The target is the Nudix hydrolase domain-containing protein from Candidatus Peregrinibacteria: MKELYSGHGWHVTLEEAPLPNGKTKTIARVRRCDTAHVIAITERGNVLLLREYRPFFGGYIWMLPTGRVNKEPDPKTAALRELQEETGYRAEEITFLCSGNHSEGFPTMNHIFVAGKLTHDPLPQDETELIEVHECSVAEAIDKVCSESHVHMPSAYGLLRYARENGL
The binder is a nanobody, numbered sequentially along its chain, and it starts as: DVQLQESGGGLVQAGGSLRLSCAASGSTKPLYIMGWWRQAPGKEREFVARINILGNAELADSVKGRFTISIDSAENTLALQMNRLKPEDTAVYYCFAWRPNSYWGQGTQVTVSS

Computed backbone of the complex, before any changes:
Amino acid sequence: MKELYSGHGWHVTLEEAPLPNGKTKTIARVRRCDTAHVIAITERGNVLLLREYRPFFGGYIWMLPTGRVNKEPDPKTAALRELQEETGYRAEEITFLCSGNHSEGFPTMNHIFVAGKLTHDPLPQDETELIEVHECSVAEAIDKVCSESHVHMPSAYGLLRYARENGL
Amino acid sequence: DVQLQESGGGLVQAGGSLRLSCAASGSTKPLYIMGWWRQAPGKEREFVARINILGNAELADSVKGRFTISIDSAENTLALQMNRLKPEDTAVYYCFAWRPNSYWGQGTQVTVSS
């Protein structure tokens, strides 16, 4: 197995994949850590949605509170920390909704949670993160996320999955 | 629920190798994440290596190039190959698994003598 690039939290590797016909195929993988995403539900039944500036796109996009699963052993702990850091809310309830992956060549898992019983308890913010917190209905959140020219797919999938499972 | 059984710890000379194993039992559903953390005397538990069910592995900087993590998802068995061991690697090594609850093993002692 060959590493082609390593830097800035990214790793690009080549590997030989066996095929059912007995031959092999060289495939590339783009590797980075798993992520955690939070559907934070208020007492009104609304969701906390971020409007965040993303230099990669030169603009703001709509997305769920999101963080990397780095120092914590599990994605739930990372989800709670990131929710509090990005929205200023601490959650007393959190349940696992689902996990998914980005694409074939990108073995990062996206772990999606639903959080409730929110208490405003802000943490210090990173000055380089430009984030606005909005409270909107689940339907509005879906419209906002899915109507962007850049759709944040873990947020879109999570919200749609949540809406379907709750008859919304 | 998931039960984790570690094995393979022990005493080894500096520069030597050990292979830790962790067998997962008690559930037929896949584990999304498995990994190894370690705790040296007087220190906080620290990350060593983690692998997700899609085979994406991450290692702590202090062990990159020396340790390799692997998982047999069909057997729910996690392995940590530790090469070129240093006295600083002496610690209790804990197996960890997540789906969506966290599960920890009881730990296995690794001692690296100079």
Every structure and every binding outcome described here is computed; none has been measured in a laboratory.

The first design carries the edit N52Y, in the binder's second binding loop (CDR2), and the starting nanobody serves as the reference. Set against that reference, its predicted binding is judged worse. In the reference, the side chain of Asn52 hydrogen-bonds to the target's Asp34 and to the backbone of Pro107, and it also packs against Asp34 and Met109. The model finds no reliable placement for Tyr52. A likely reason is size: a bulky aromatic ring is a poor substitute for a small side chain that makes two hydrogen bonds at once. The starting nanobody remains the reference.

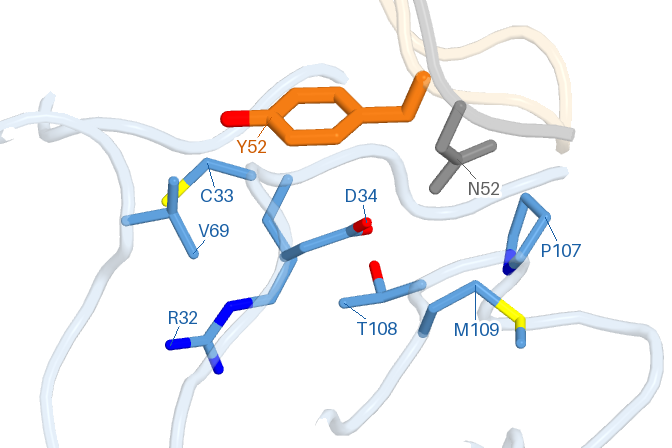
Close-up of N52Y, with the old side chain gray, the new one orange, and target residues including Asp34, Pro107 and Met109 blue. Dashes in these pictures mark polar contacts in a single prediction; the description keeps to bonds found in a majority of the models.

The next design carries I53L, one position along in CDR2. If I53L is engineered into this binder, the target is expected to find it an unchanged partner. Ile53 rests against the target's Met109, and Leu53 does the same. The two side chains are equally greasy and nearly equal in size, differing mainly in where they branch, which probably explains why the swap is neutral. The reference does not change.

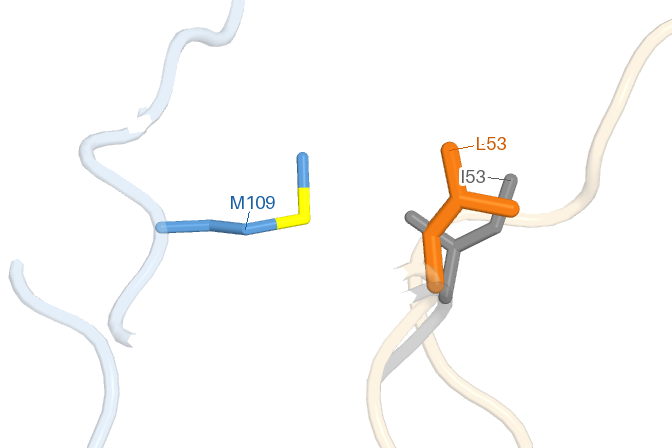
Close-up of I53L beside the target's Met109.

P100A comes next, in the third binding loop (CDR3). All told, the P100A variant is predicted to bind the target more strongly. Pro100 packs against the target's Phe96, and the smaller Ala100 still does, so the listed contacts do not explain the gain. What the result does show is that proline's ring is not needed here for the predicted contact with Phe96. P100A is carried forward, and the nanobody containing it becomes the reference.

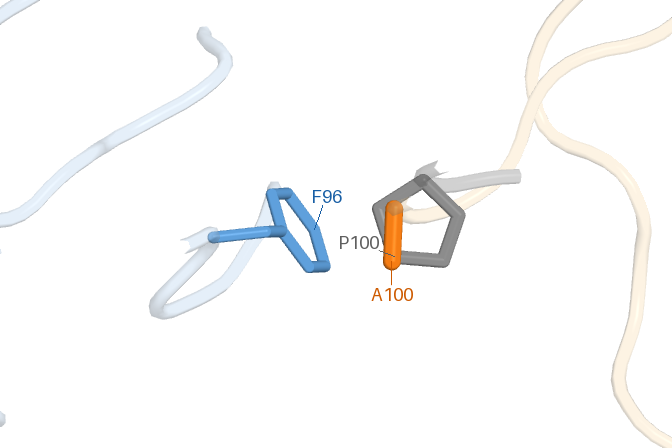
Close-up of P100A beside the target's Phe96.

Attention returns to CDR2 with L54M. Compared with the reference, its binding is predicted to be equivalent. Leu54 packs against three target residues, Asn101, Pro107 and Met109, and Met54 touches the same three. Both side chains are hydrophobic and of similar bulk, so the surface they meet probably accepts either. The reference stays as it is.

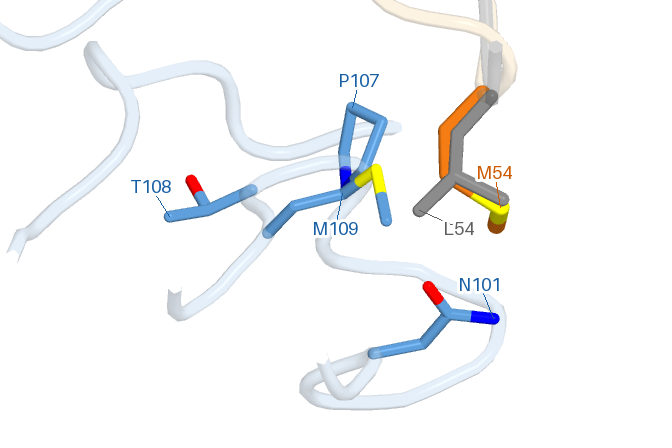
Close-up of L54M with the target's Asn101, Pro107, Thr108 and Met109.

The following design carries N52D, at the CDR2 position that N52Y also altered. If N52D is engineered into this binder, the target is predicted to find it a much looser partner. Asn52 in the reference bonds to Asp34 and to the backbone of Pro107, while Asp52 has no dependable modelled position. The two side chains are almost the same size, but aspartate is normally negatively charged, and so is the target's Asp34. Repulsion between like charges is a reasonable inference. The edit is not kept.

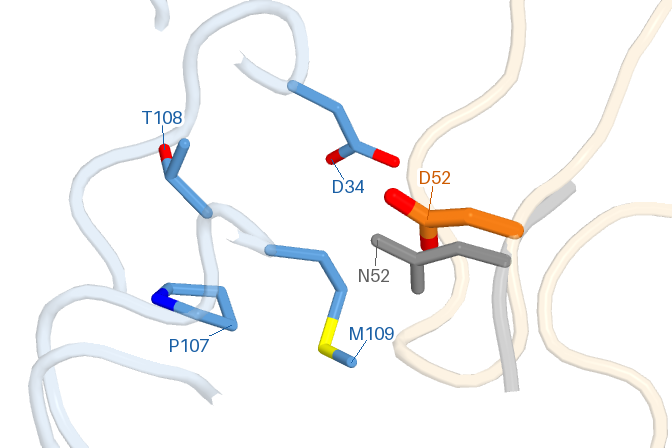
Close-up of N52D with the target's Asp34, Pro107, Thr108 and Met109.

The same residue changes again in the next design, this time by N52I. All told, the N52I variant is predicted to bind the target far more weakly. Asn52's hydrogen bonds to Asp34 and to the backbone of Pro107 are beyond the reach of isoleucine's chemistry, because its side chain is purely hydrocarbon. That loss of polarity probably matters, although the model is unsure where Ile52 sits. The reference keeps Asn52.

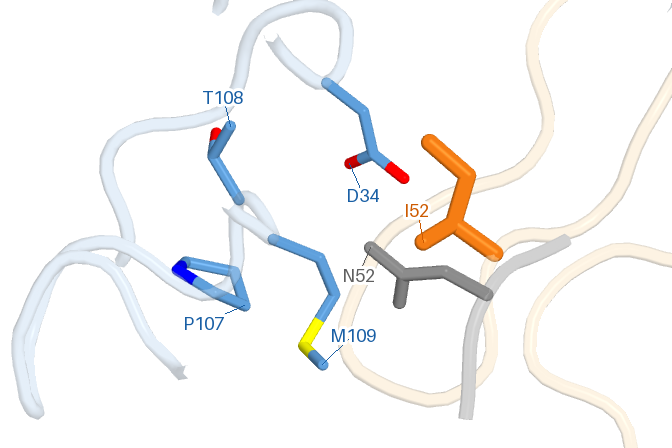
Close-up of N52I with the target's Asp34, Pro107, Thr108 and Met109.

Y32T moves to the first binding loop (CDR1). Measured against the reference in the same calculations, its predicted binding is judged worse. Tyr32 spreads over three target residues, Phe96, Ser99 and Met109. Thr32 keeps only the contact with Met109. The small threonine side chain has no aromatic ring and much less surface, so it probably cannot cover this patch. Tyr32 stays in the reference.

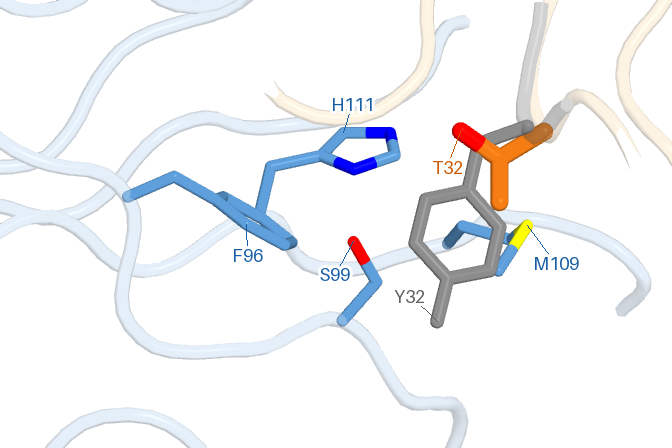
Close-up of Y32T with the target's Phe96, Ser99, Met109 and His111.

The next design carries L54H, back in CDR2. If L54H is engineered into this binder, the target is expected to find it a looser partner. This happens even though contacts are added: His54 still packs against Asn101, Pro107 and Met109, it gains a hydrogen bond to Asn101, and the binder's Asn56 picks up one to Asp34. One plausible reading is that a polar ring suits the greasy surface of Pro107 and Met109 less well than leucine does. The reference is unchanged.

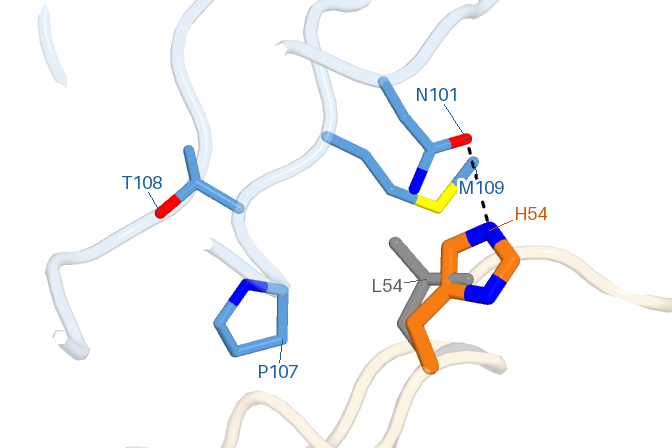
Close-up of L54H with the target's Asn101, Pro107, Thr108 and Met109.

N56V is also in CDR2. All told, the N56V variant is predicted to bind the target much more weakly. In the reference, the side chain of Asn56 hydrogen-bonds to the target's Arg31 and to the backbone of Arg32, and it packs against Pro107. Val56 has no confident modelled placement. Valine's side chain cannot form hydrogen bonds, so the loss of those polar links is the likeliest cause. Asn56 is retained.

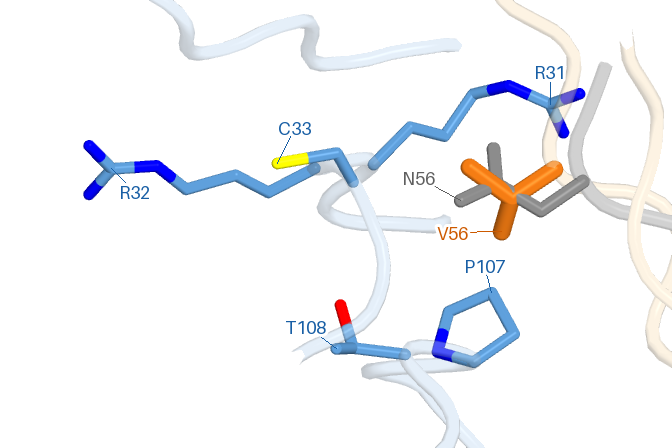
Close-up of N56V with the target's Arg31, Arg32, Cys33, Pro107 and Thr108.

Two edits arrive together in the next design: L31P in CDR1 and L54G in CDR2. Against the reference, the pair is predicted to bind worse. Neither Leu31 nor Pro31 has a lasting contact with the target. At position 54, the packing against Asn101, Pro107 and Met109 disappears, and Gly54 instead makes a hydrogen bond to Arg29 through its own backbone. The binder's Arg50 also packs against Val69. Losing leucine's hydrophobic side chain may contribute, but this design alone cannot divide the blame between the two edits. Neither is carried forward.

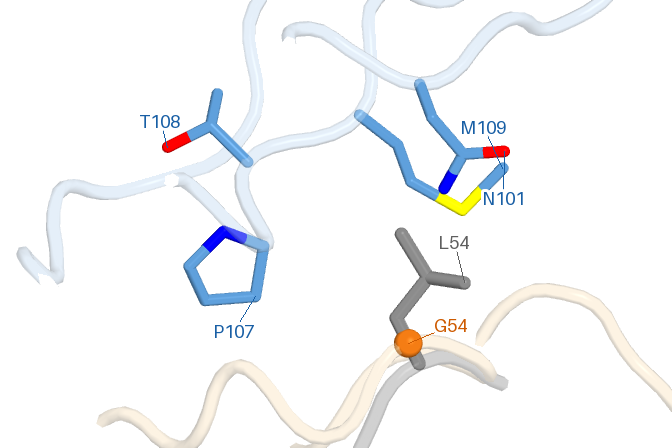
Close-up of position 54 in the design with L31P and L54G, showing the target's Asn101, Pro107, Thr108 and Met109.

The following design carries L54G by itself. If L54G is engineered into this binder, the target is predicted to find it a looser partner. So L54G is enough to weaken predicted binding without L31P, whose own effect remains unknown. Gly54 only grazes Arg29 and Pro107, where Leu54 packs against Asn101, Pro107 and Met109. Farther away, the binder's Trp104 loses its contact with Pro73. Glycine has no side chain with which to fill the space, which probably accounts for much of the loss. The reference keeps Leu54.

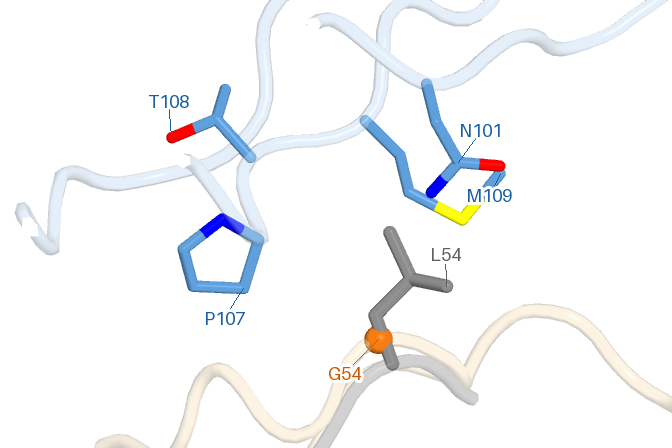
Close-up of L54G with the target's Asn101, Pro107, Thr108 and Met109.

Another pair follows: N52L in CDR2 and A100W in CDR3. All told, this double variant is predicted to bind the target far more weakly. Asn52's hydrogen bonds to Asp34 and to the backbone of Pro107 are at stake, as is Ala100's contact with Phe96. Neither Leu52 nor Trp100 settles into a trustworthy modelled position. Leucine cannot replace asparagine's hydrogen bonds, which may be part of the problem, but the cost of each edit is not isolated. Both are dropped.

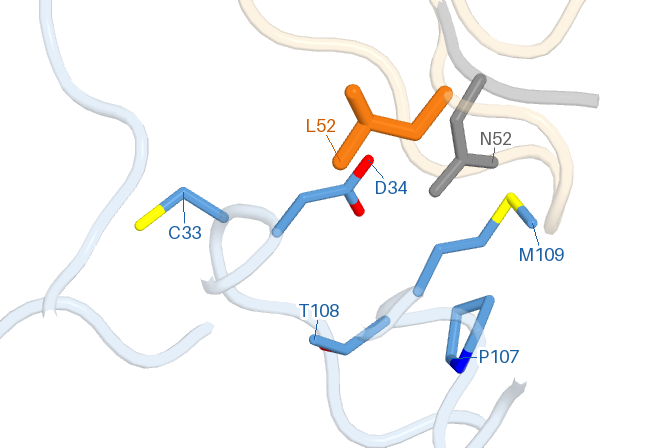
Close-up of N52L from the design with N52L and A100W, laid onto the earlier design's pose, with the target's Asp34, Pro107 and Met109 among the residues drawn.

The next design carries R50Q, in CDR2. Its predicted binding is judged equivalent to that of the reference. The side chain of Arg50 hydrogen-bonds to the backbone of three target residues, Val69, Asn70 and Glu72. Gln50, shorter and uncharged, makes only a slight contact with Glu72. Since so much contact vanishes without a predicted penalty, those hydrogen bonds probably contribute little overall. The reference keeps Arg50.

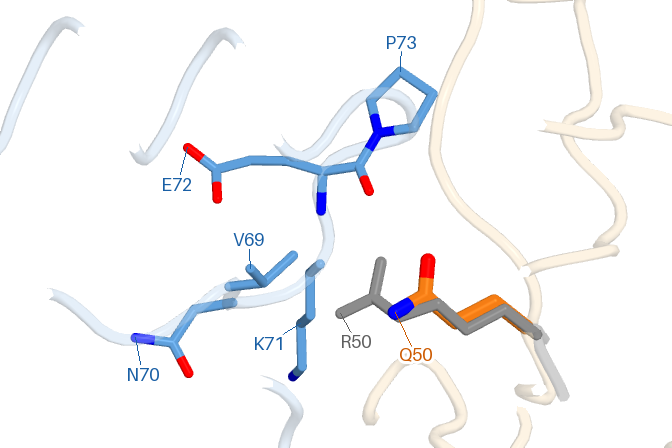
Close-up of R50Q with the target's Val69, Asn70, Lys71, Glu72 and Pro73.

I33R is an edit in CDR1. If I33R is engineered into this binder, the target is expected to find it a tighter partner. Ile33 packs only against the target's Pro75. Arg33 keeps that contact, adds one with His111 and forms a salt bridge with Asp34. The binder's Arg50 also packs against Asn70. The attraction between arginine's positive charge and the negative charge of Asp34 is a natural explanation for the gain. I33R joins P100A in the new reference.

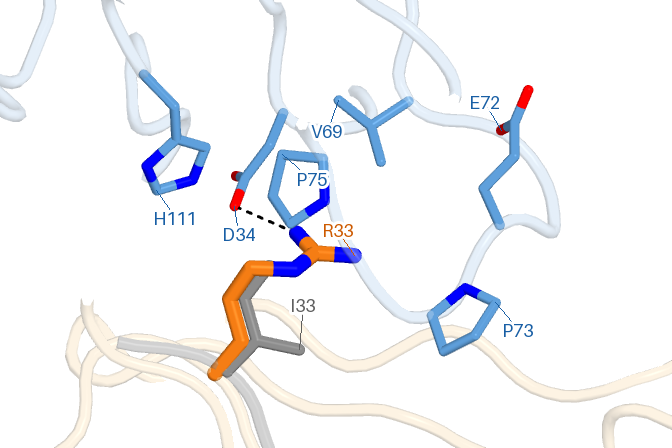
Close-up of I33R with the target's Asp34, Pro75 and His111 among the residues drawn.

N56G comes next, at a CDR2 position already altered by N56V. All told, the N56G variant is predicted to bind the target more weakly. Asn56 in the reference hydrogen-bonds through its side chain to the backbone of Arg32 and packs against Pro107. Gly56 just brushes Pro107. With no side chain, glycine can supply neither the hydrogen bond nor the packing, which is probably why it falls behind. Asn56 remains.

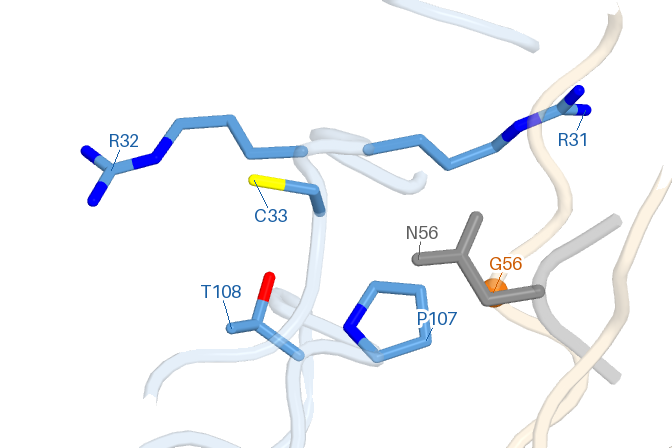
Close-up of N56G with the target's Arg31, Arg32, Cys33, Pro107 and Thr108.

The next design carries G55N, between two CDR2 residues already examined. Against the reference, its binding is predicted to be equivalent. Gly55 hydrogen-bonds to the target's Arg31 through its own backbone, and Asn55 preserves that bond. Elsewhere, the binder's Phe96 gains a contact with Asp74. Because the bond does not depend on the side chain, it is unsurprising that the swap is tolerated. The reference is unaltered.

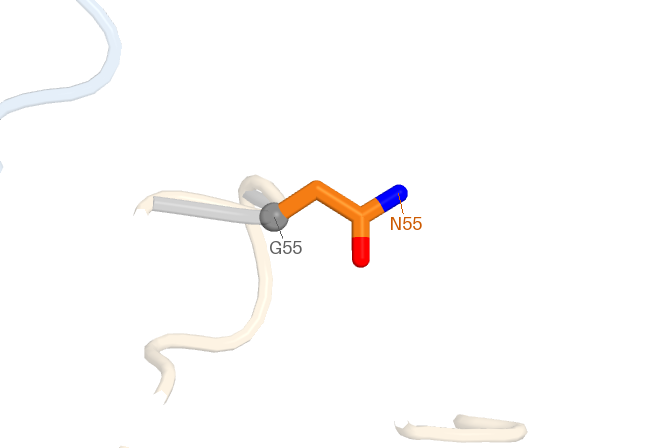
Close-up of G55N, where no target residue is close enough to be drawn.

R50D revisits CDR2 and replaces a positive side chain with a negative one. If R50D is engineered into this binder, the target is predicted to find it an unchanged partner. Arg50 hydrogen-bonds to the backbone of Val69 and Asn70 and packs against Asn70, whereas Asp50 makes only a faint contact with Glu72. The binder's Trp37 gains packing against Glu72. As with R50Q, the predictions suggest that arginine's hydrogen bonds here are dispensable. The edit is not carried forward.

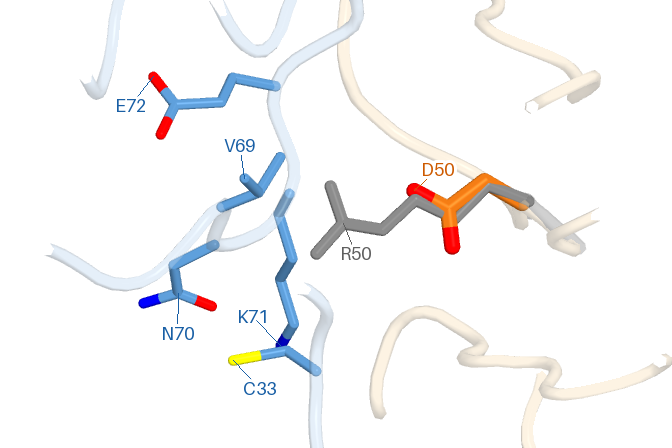
Close-up of R50D with the target's Cys33, Val69, Asn70, Lys71 and Glu72.

The next design combines R50L in CDR2 with S102V in CDR3. All told, this double variant is predicted to bind the target more strongly. Leu50 gives up Arg50's contacts with Val69 and Asn70 and packs against Lys71 instead. Val102 loses Ser102's hydrogen bond to Asp74, keeping only light contact with Pro73 and Asp74. Meanwhile, the binder's Arg33 gains a hydrogen bond to the backbone of Glu72. That new bond may help, but neither edit is tested alone, so the credit cannot be assigned. Both are carried forward.

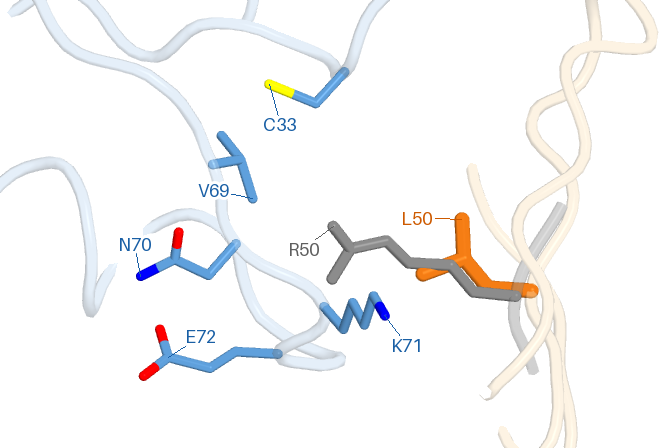
Close-up of R50L from the design with R50L and S102V, showing the target's Cys33, Val69, Asn70, Lys71 and Glu72.

This design, with P100A, I33R, R50L and S102V, is the overall best, and its predicted binding is far better than that of the starting nanobody. The model is moderately confident in its interface. The final sequence is: DVQLQESGGGLVQAGGSLRLSCAASGSTKPLYRMGWWRQAPGKEREFVALINILGNAELADSVKGRFTISIDSAENTLALQMNRLKPEDTAVYYCFAWRANVYWGQGTQVTVSS

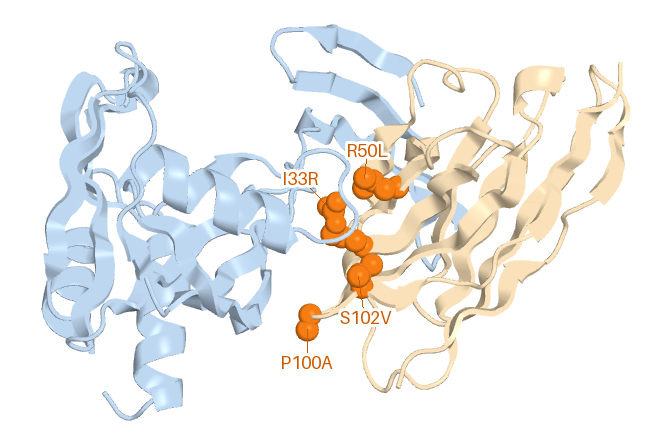
The whole final complex, with the target pale blue, the binder pale orange, and the side chains that differ from the start shown as orange spheres.

Taken together, the predictions favor a binder that pairs precise polar contacts with well-fitted hydrophobic ones. Asparagine is the preferred residue at positions 52 and 56. Asn52 serves Asp34 and the backbone of Pro107, and tyrosine, aspartate and isoleucine all fare worse there; leucine does too, though only in company with A100W. Asn56 serves the backbone of Arg32, and neither valine nor glycine replaces it well.

Position 54 calls for a flexible hydrophobic side chain, leucine or methionine, against Asn101, Pro107 and Met109. Histidine and glycine are best avoided. Position 53 accepts isoleucine or leucine beside Met109. At position 32, tyrosine's broad aromatic surface is favored over threonine for covering Phe96, Ser99 and Met109. At position 33, arginine is favored over isoleucine, probably because it can pair with Asp34.

Other positions are more forgiving. Glutamine and aspartate match arginine at position 50, while leucine there is favored only as part of a pair with S102V. Asparagine is tolerated at position 55. Alanine is favored over proline at position 100, for reasons the contacts leave open, and tryptophan there remains unjudged on its own. Trp98 has the broadest set of contacts in the final model, reaching Asp74, Pro75, Phe96, His111 and Phe113, but it is never varied, so its importance is an expectation rather than a tested prediction.